# Nanobody design against an N-acetyltransferase

The target is an N-acetyltransferase from Pseudomonadota, possibly a single domain of it.

Target sequence: MQANRITLSAYDRDDVVATISIGLDSRSGLFVDALFSEELKSMRGPNRRVCEFTRLAIDEALRSKPVIAALFHTAYIHAHRIRGCTDLVVEVNPRHVKFYERMLGFHPFGSVREDPRVQAPATLLHLDLRHAEAQIAKYGGNLEHAARIRSLYPFFFSPREESGIELRLRAFD

Starting nanobody, numbered sequentially rather than by an antibody scheme: QVQLQESGGGLVQAGGSLRLSCAASGNTDLSYNAGWYRQAPGKEREFVAAIISSGITVYADSVKGRFTISRDNAKNTVYLQMNSLKPEDTAVYYCASGGPQYWGQGTQVTVSS

Predicted structure:
């Protein structure tokens, strides 16, 4: 049985400097079900495979558009290209919504809710992974557009690089 | 340049109805995710409704049962049917899409008591 949660780490020598976790939907559900179960219930259906990204952490000294893009794109390859997920959700503080919308194409899906676990507001965001696929195909590795487009997708791997990464990841999966 | 154009707002008495439209042009595509937001004077912008590529919809609790979002992909247009309007629905309504988003001028909805 394949694991339902996959954590990707980036290293500088022996130090972990960035992480992202991928949660795949299962009978046990997703972390985001704690606050957004009704939204997730409506999203689940025939031919839909929902996943979540959580625990994004990047060493502040290394936080840059290329580093964020590489981490997200690698997680995307696992979730979409290898595991066949169709819908990606994240739970974020509302102050981060504009970043996800503009930089990656996420869209709020439901009302803002209070998260009693951390005493802070939370919003569910949704990304159609076919949108990400189209953006990567159009802009990935094409830095000519970076200033004009104002999204992360130009900093994503090129389609050729993506195919190579996917092949390597499938060899170990 | 504006790639999303909201229309259909106006003045209506409580209990009335309005239908808002959002037309997209250029590189903006409403076939993936689309949604409606609103902002009343002195308040933060709030979520109203969304429709995703599969046709699945979600609504804010305050509008469930009264508002219906729909989409016409051939016209690259999203609609918001607003029924049983209340004074609390008074706001500027904004359309949004996934990907790079630009907020237009919005369309004013005013519900008189």
């Amino acid at each position: 049985m394949q694991a339902n949660r996959i954590t990707l780490s980036a290293y500088d020598r022996d130090d972990v400097v960035a992480t992202i976790s991928i949660g795949l939907d299962s009978r046990s559900g997703l972390f985001v079900d704690a606050l957004f179960s009704e939204e997730l219930k409506s999203m689940r259906g025939p031919n839909r495979r929902v996943c979540e990204f959580t625990r994004l952490a990047i060493d502040e000294a290394l936080r840059s558009k290329p580093v964020i893009a590489a981490l997200f794109h690698t997680a995307y390859i696992h979730a979409h290209r290898i595991r066949g997920c169709t819908d990606l959700v994240v739970e974020v503080n509302p102050r981060h919504v504009k970043f996800y919308e503009r930089m990656l194409g996420f869209h709020p899906f439901g009302s803002v809710r209070e998260d009693p676990r951390v005493q802070a507001p939370a919003t569910l965001l949704h990304l159609d992974l076919r949108h990400a696929e189209a953006q990567i195909a159009k802009y990935g590795g094409n830095l000519e557009h970076a200033a004009r487009i104002r999204s992360l997708y130009p900093f994503f791997f090129s389609p050729r690089e993506e195919s190579g990464i996917e092949l390597r990841l499938r060899a170990f999966d | 340049q504006v790639q999303l154009q909201e229309s259909g707002g106006g003045l209506v008495q409580a209990g009335g109805s309005l239908r808002l439209s959002c037309a997209a042009s250029g590189n903006t595509d409403l076939s993936y995710n689309a949604g409606w937001y609103r902002q009343a004077p002195g308040k933060e912008r709030e979520f109203v409704a969304a429709i995703i590529s599969s046709g699945i919809t979600v609504y804010a609790d305050s509008v469930k049962g009264r508002f219906t979002i729909s989409r016409d992909n051939a016209k690259n247009t999203v609609y918001l049917q607003m029924n049983s309007l209340k004074p609390e629905d008074t706001a500027v309504y904004y359309c949004a899409s996934g990907g790079p988003q630009y907020w237009g001028q919005g369309t004013q909805v005013t519900v008189s008591s």

All structures and binding effects here are computed estimates, and none has been tested by experiment.

## Trial 1

What do p.Ser53Thr, p.Ser54Gly and p.Gly98Arg do to the starting design? In the binder's CDR2, Ser53 hydrogen-bonds to target Asp128 and Ser54 rests against target Arg48. Gly98 in CDR3 grazes target Gly105 and His131.

Prediction: The effect is strongly positive, and this variant becomes the reference. Thr53 switches to target Arg48, hydrogen-bonding through side chain and backbone, while Gly54 only brushes it. Arg98 packs against target His107 and His131, although binder Gly35 loses its hydrogen bond to His107. Both new attachments may help, but their shares cannot be separated.

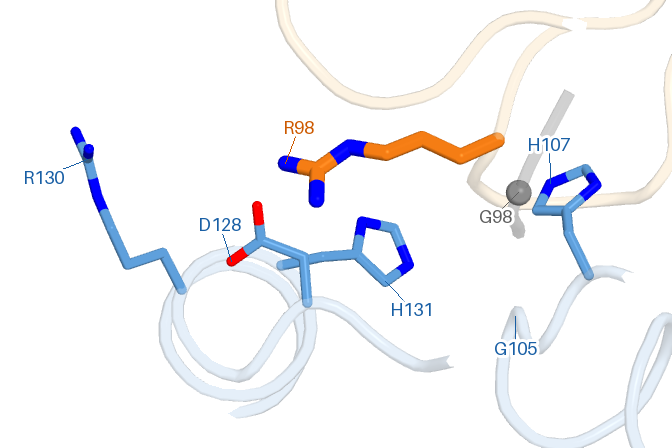
The edit p.Gly98Arg near target Gly105, His107 and His131, with the old residue gray, the new one orange and target residues blue. Dashes in these pictures mark polar contacts in a single prediction; some don't hold up in repeat predictions, and the text doesn't count them.

## Trial 2

How does the reference respond to p.Ile52Phe, p.Thr57Asp and p.Arg98Trp? In CDR2, Ile52 packs against target Phe109 and His126, and Thr57 lightly touches target Ser42. Arg98 lies against the target's His107 and His131.

Prediction: The combination is computed to be highly unfavorable, so the reference stays. Phe52 leaves its predecessor's partners for target Arg48, and binder Thr53 loses its backbone bond there. Trp98 only skims the histidines, and Asp57 remains marginal. The bulky rings may fit poorly, and contacts gained elsewhere with target Asp128 and Pro108 apparently do not compensate.

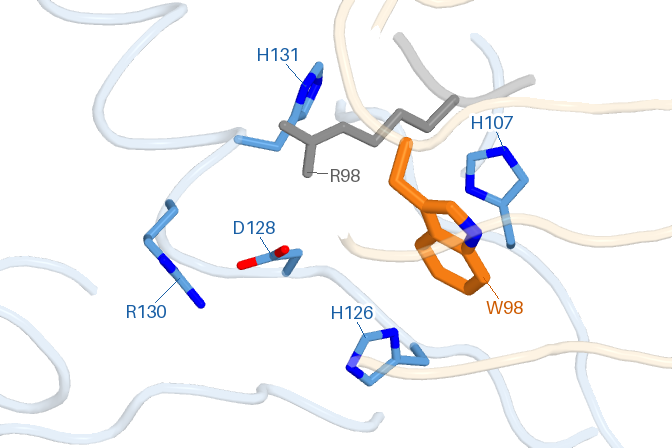
The edit p.Arg98Trp beside target His107 and His131.

## Trial 3

What follows from p.Val58Phe with p.Gly99Lys? Val58 in CDR2 sits against target Phe109, while Gly99 in CDR3 makes faint contact with target His107.

Prediction: The pair is predicted to impair binding severely and is discarded. The model finds no reliable pose, so no new contacts can be read. Both edits add bulk near the target, and either could cause crowding.

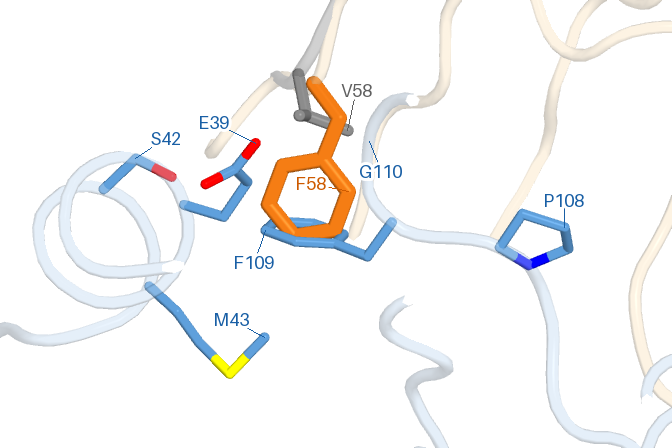
The edit p.Val58Phe, overlaid on the reference pose, near target Pro108, Phe109 and Gly110.

## Trial 4

How do p.Asn33Thr, p.Thr53Ser and p.Gly54Ser fare together? Asn33 in CDR1 hydrogen-bonds to target His126. Thr53 hydrogen-bonds to target Arg48, which Gly54 grazes.

Prediction: By the model, this variant is far less likely to bind, and the reference stands. Its placement is uncertain. Since the edits restore both original CDR2 serines and shorten residue 33, hydrogen bonds at either site may suffer.

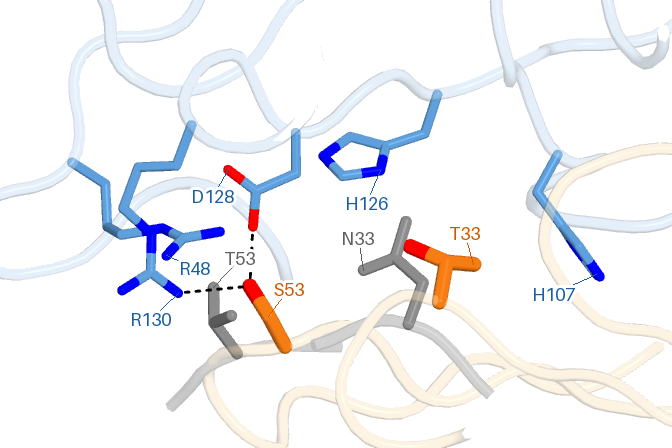
The edits p.Thr53Ser and p.Asn33Thr with target Arg48, His107, His126 and Asp128.

## Trial 5

What is the effect of p.Tyr32Phe and p.Ile52Pro? Tyr32 in CDR1 just reaches target Asp128 and Arg130. Ile52 packs against target Phe109 and His126.

Prediction: The effect is strongly negative, and neither edit is kept. The binder shifts, with Phe32 packing against target Asp128 and Arg130 and binder Glu44 forming a salt bridge to target Lys98. Pro52 retains Phe109 but loses His126. Proline has less reach and restricts the backbone, which may matter, though it is not tested alone.

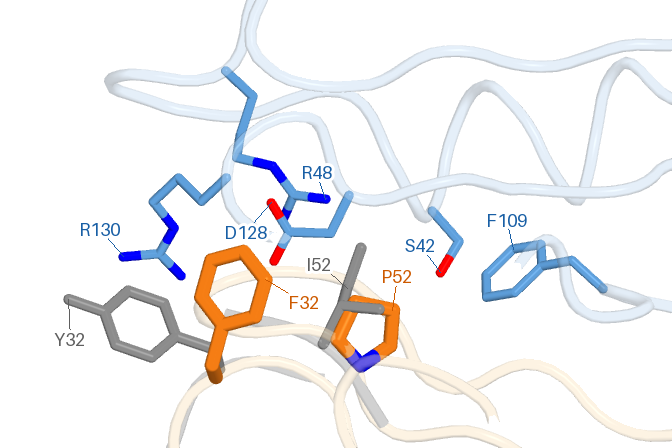
The edits p.Ile52Pro and p.Tyr32Phe near target Phe109, Asp128 and Arg130, with the reference binder overlaid on the new pose.

## Trial 6

What does p.Gly99Arg do alone? The binder's Gly99 has only a glancing contact with target His107.

Prediction: This edit is predicted to be very damaging and is dropped. No dependable pose emerges. A long, positive side chain may not fit here, or the loop may need glycine's flexibility. Lysine could have posed the same problem in trial 3.

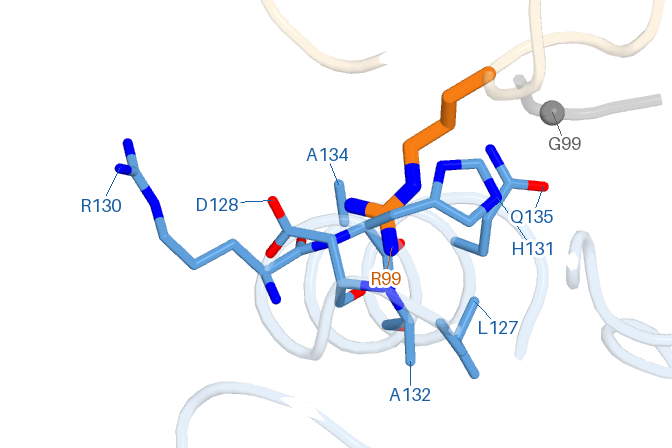
The edit p.Gly99Arg, overlaid on the reference pose, near target Asp128, Arg130 and His131.

## Trial 7

What happens with p.Tyr32Glu and p.Val58Tyr? Tyr32 brushes target Asp128 and Arg130, and Val58 contacts target Phe109.

Prediction: Binding is predicted to be greatly impaired, leaving the reference unchanged. The model cannot place the binder with confidence. A second aromatic ring at 58 raises the suspicion of crowding, but the new charge at 32 could also contribute.

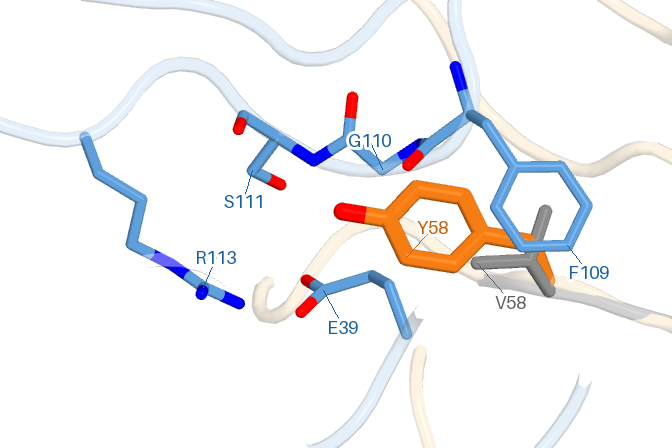
The edit p.Val58Tyr, overlaid on the reference pose, near target Glu39, Phe109 and Arg113.

## Trial 8

How does p.Thr53Val compare with the reference? Thr53 uses both its side chain and its backbone to hydrogen-bond to target Arg48.

Prediction: The swap is computed to be highly unfavorable and is not retained. It yields no trustworthy pose. Valine resembles threonine in shape but has a methyl in place of the hydroxyl, so the side-chain hydrogen bond probably matters.

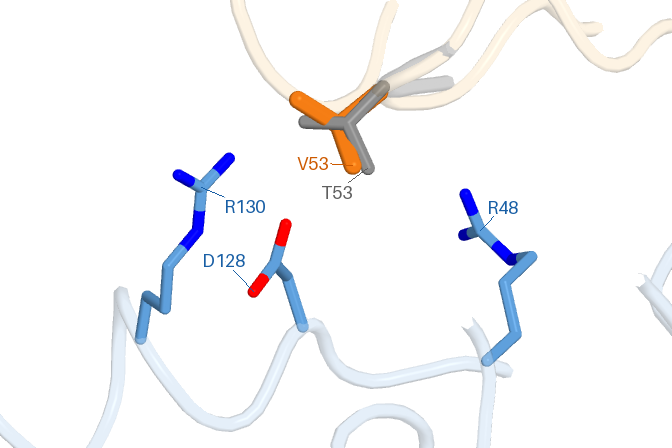
The edit p.Thr53Val with target Arg48, Asp128 and Arg130.

## Trial 9

What comes of p.Ile52Tyr, p.Arg98Ser and p.Gly99Leu? Ile52 contacts target Phe109 and His126, Arg98 packs against target His107 and His131, and Gly99 skims His107.

Prediction: The model makes this variant much less likely to bind, and it is set aside. No pose is well defined. A ring at 52, a shorter side chain at 98 and the loss of glycine at 99 are all plausible causes.

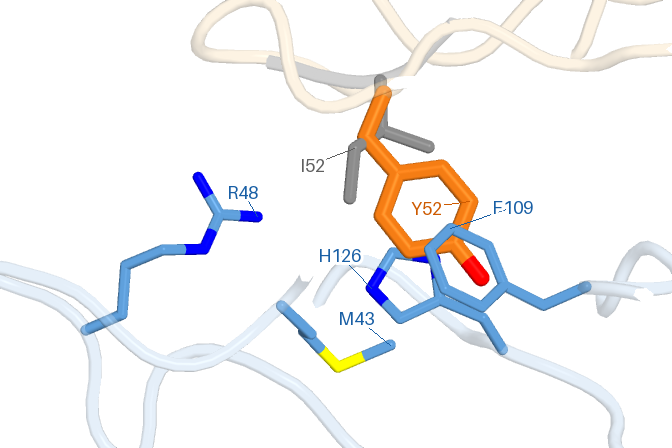
The edit p.Ile52Tyr, overlaid on the reference pose, near target Arg48, Phe109 and His126.

## Trial 10

What does p.Val58Ala change? The binder's Val58 rests on Phe109, in a loop of the target.

Prediction: The edit is predicted to improve binding, giving a new reference. Ala58 still touches target Phe109, now joined by binder Phe47 and Ala50, and binder Asn33 gains packing against target His107. The smaller side chain probably lets its neighbors settle closer, consistent with the poor showing of variants carrying rings here.

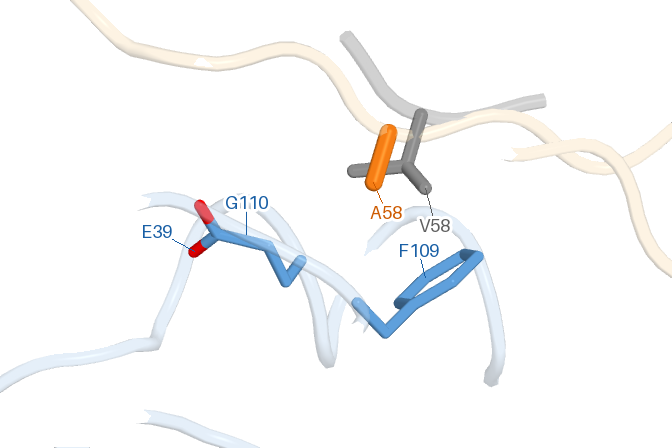
The edit p.Val58Ala beside target Glu39, Phe109 and Gly110.

## Trial 11

How do p.Tyr32Asn and p.Gly54Asp affect the design? In the current reference, neither Tyr32 nor Gly54 has a lasting contact with the target.

Prediction: The effect is positive, and both edits enter the reference. Asp54 forms a salt bridge with target Arg48, while binder Thr53 gives up its backbone bond to that residue. Asn32 makes no consistent contact. Pairing opposite charges is the likelier explanation, although neither edit is isolated.

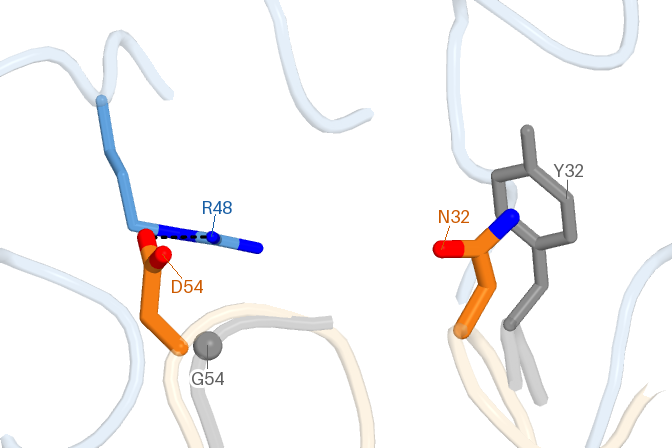
The edits p.Tyr32Asn and p.Gly54Asp, shown with target Arg48.

## Trial 12

What about p.Thr53Glu? Thr53, next to the binder's Asp54, hydrogen-bonds to target Arg48.

Prediction: The edit is predicted to be severely damaging, so Thr53 stays. Glu53 forms a salt bridge with target Arg130, but it loses Arg48 and comes close to the negative target Asp128. The lost bond and the repulsion probably outweigh the new pairing.

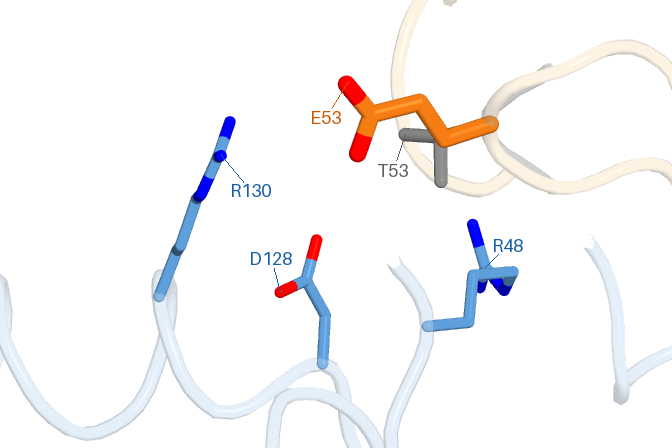
The edit p.Thr53Glu among target Arg48, Asp128 and Arg130.

## Trial 13

What results from p.Thr28Ile with p.Arg98Phe? Thr28 in CDR1 has no regular partner on the target. Arg98 packs against target His107 and hydrogen-bonds to it through the backbone.

Prediction: The pair is computed to be favorable and is carried forward. Phe98 loses the hydrogen bond but packs against target Glu101, His107 and Pro108, while Ile28 has no stable contact. A flat ring probably suits the histidine and proline surfaces. The larger tryptophan in trial 2 made little contact, though alongside different edits.

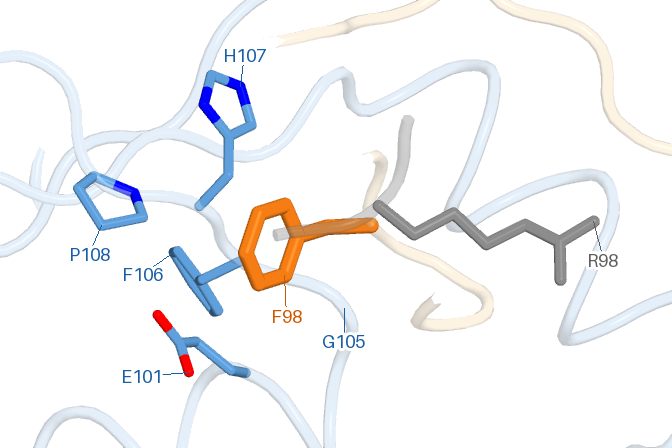
The edit p.Arg98Phe with target Glu101, His107 and Pro108.

## Trial 14

How does the reference take p.Asn33Thr, p.Thr53Val and p.Pro100Thr? Asn33 packs against target His107 and Thr53 hydrogen-bonds to target Arg48. Pro100 in CDR3 has no persistent target contact.

Prediction: By the model, binding becomes far less likely, and all three edits are rejected. Thr33 keeps His107, Val53 bonds to Arg48 only through its backbone, and Thr100 finds no steady partner. Binder Phe98 loses target Glu101 and Pro108, and binder Thr57 loses its backbone bond to target Ser42. Trial 8 makes the missing hydroxyl at 53 a likely contributor.

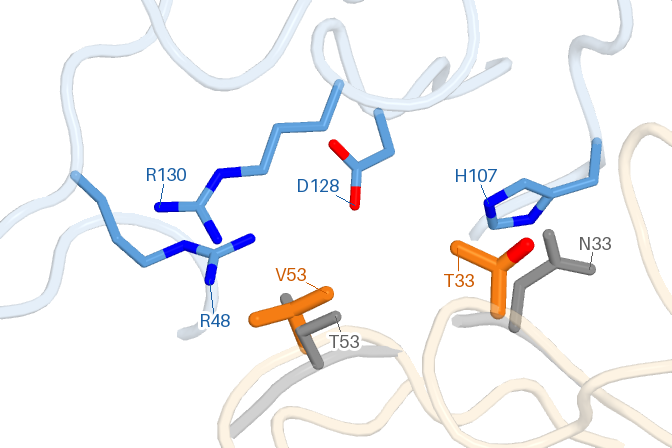
The edits p.Thr53Val and p.Asn33Thr with target Arg48, His107 and Asp128.

## Trial 15

What does p.Phe98Ala do? The ring of binder Phe98 lies against target Glu101, His107 and Pro108.

Prediction: The effect is negative, and Phe98 remains. Ala98 makes a backbone hydrogen bond to target His107 but loses the packing, and binder Thr57 again loses its bond to target Ser42. This single edit suggests that the ring itself contributes.

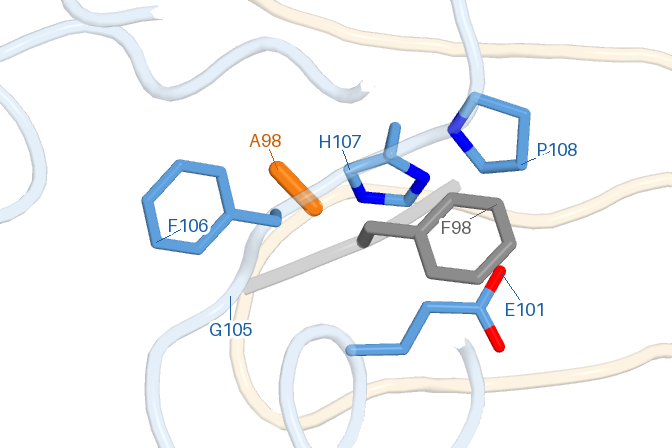
The edit p.Phe98Ala near target Glu101, His107 and Pro108.

## What this target wants from a binder

The best design is the reference from trial 13, carrying p.Thr28Ile, p.Tyr32Asn, p.Ser53Thr, p.Ser54Asp, p.Val58Ala and p.Gly98Phe. It is predicted to bind far better than the starting design, with a confidently modeled interface.

Final sequence: QVQLQESGGGLVQAGGSLRLSCAASGNIDLSNNAGWYRQAPGKEREFVAAIITDGITAYADSVKGRFTISRDNAKNTVYLQMNSLKPEDTAVYYCASFGPQYWGQGTQVTVSS

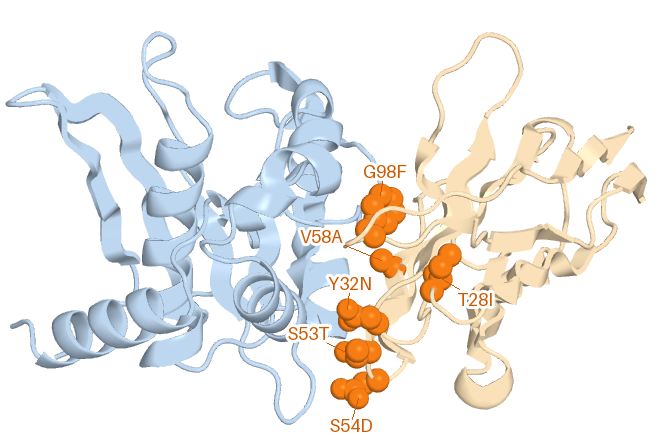
The final complex, with the target pale blue, the binder pale orange and side chains that differ from the start as orange spheres.

The predictions favor close packing on the target's His107 to Gly110 loop. Binder Phe47, Ala50, Ile52 and Ala58 gather around target Phe109, with a small side chain preferred at 58. Binder Asn33, Tyr37 and Phe98 cover target His107 and Pro108, and phenylalanine is preferred to alanine at 98.

At target Arg48, the predictions favor a hydroxyl from binder Thr53 beside a negative charge from Asp54. Binder Gly99, whose backbone bonds to target His131, appears best left alone. Framework Asp61 and Lys64 add salt bridges to target Arg113 and Glu38, respectively, but are never varied. Binder positions 28 and 32 have no established role.

The model argues directly against valine or glutamate at binder position 53 and arginine at 99. With less certainty, because other edits accompany them, it also disfavors aromatic rings at 52 or 58, proline at 52 and threonine at 33.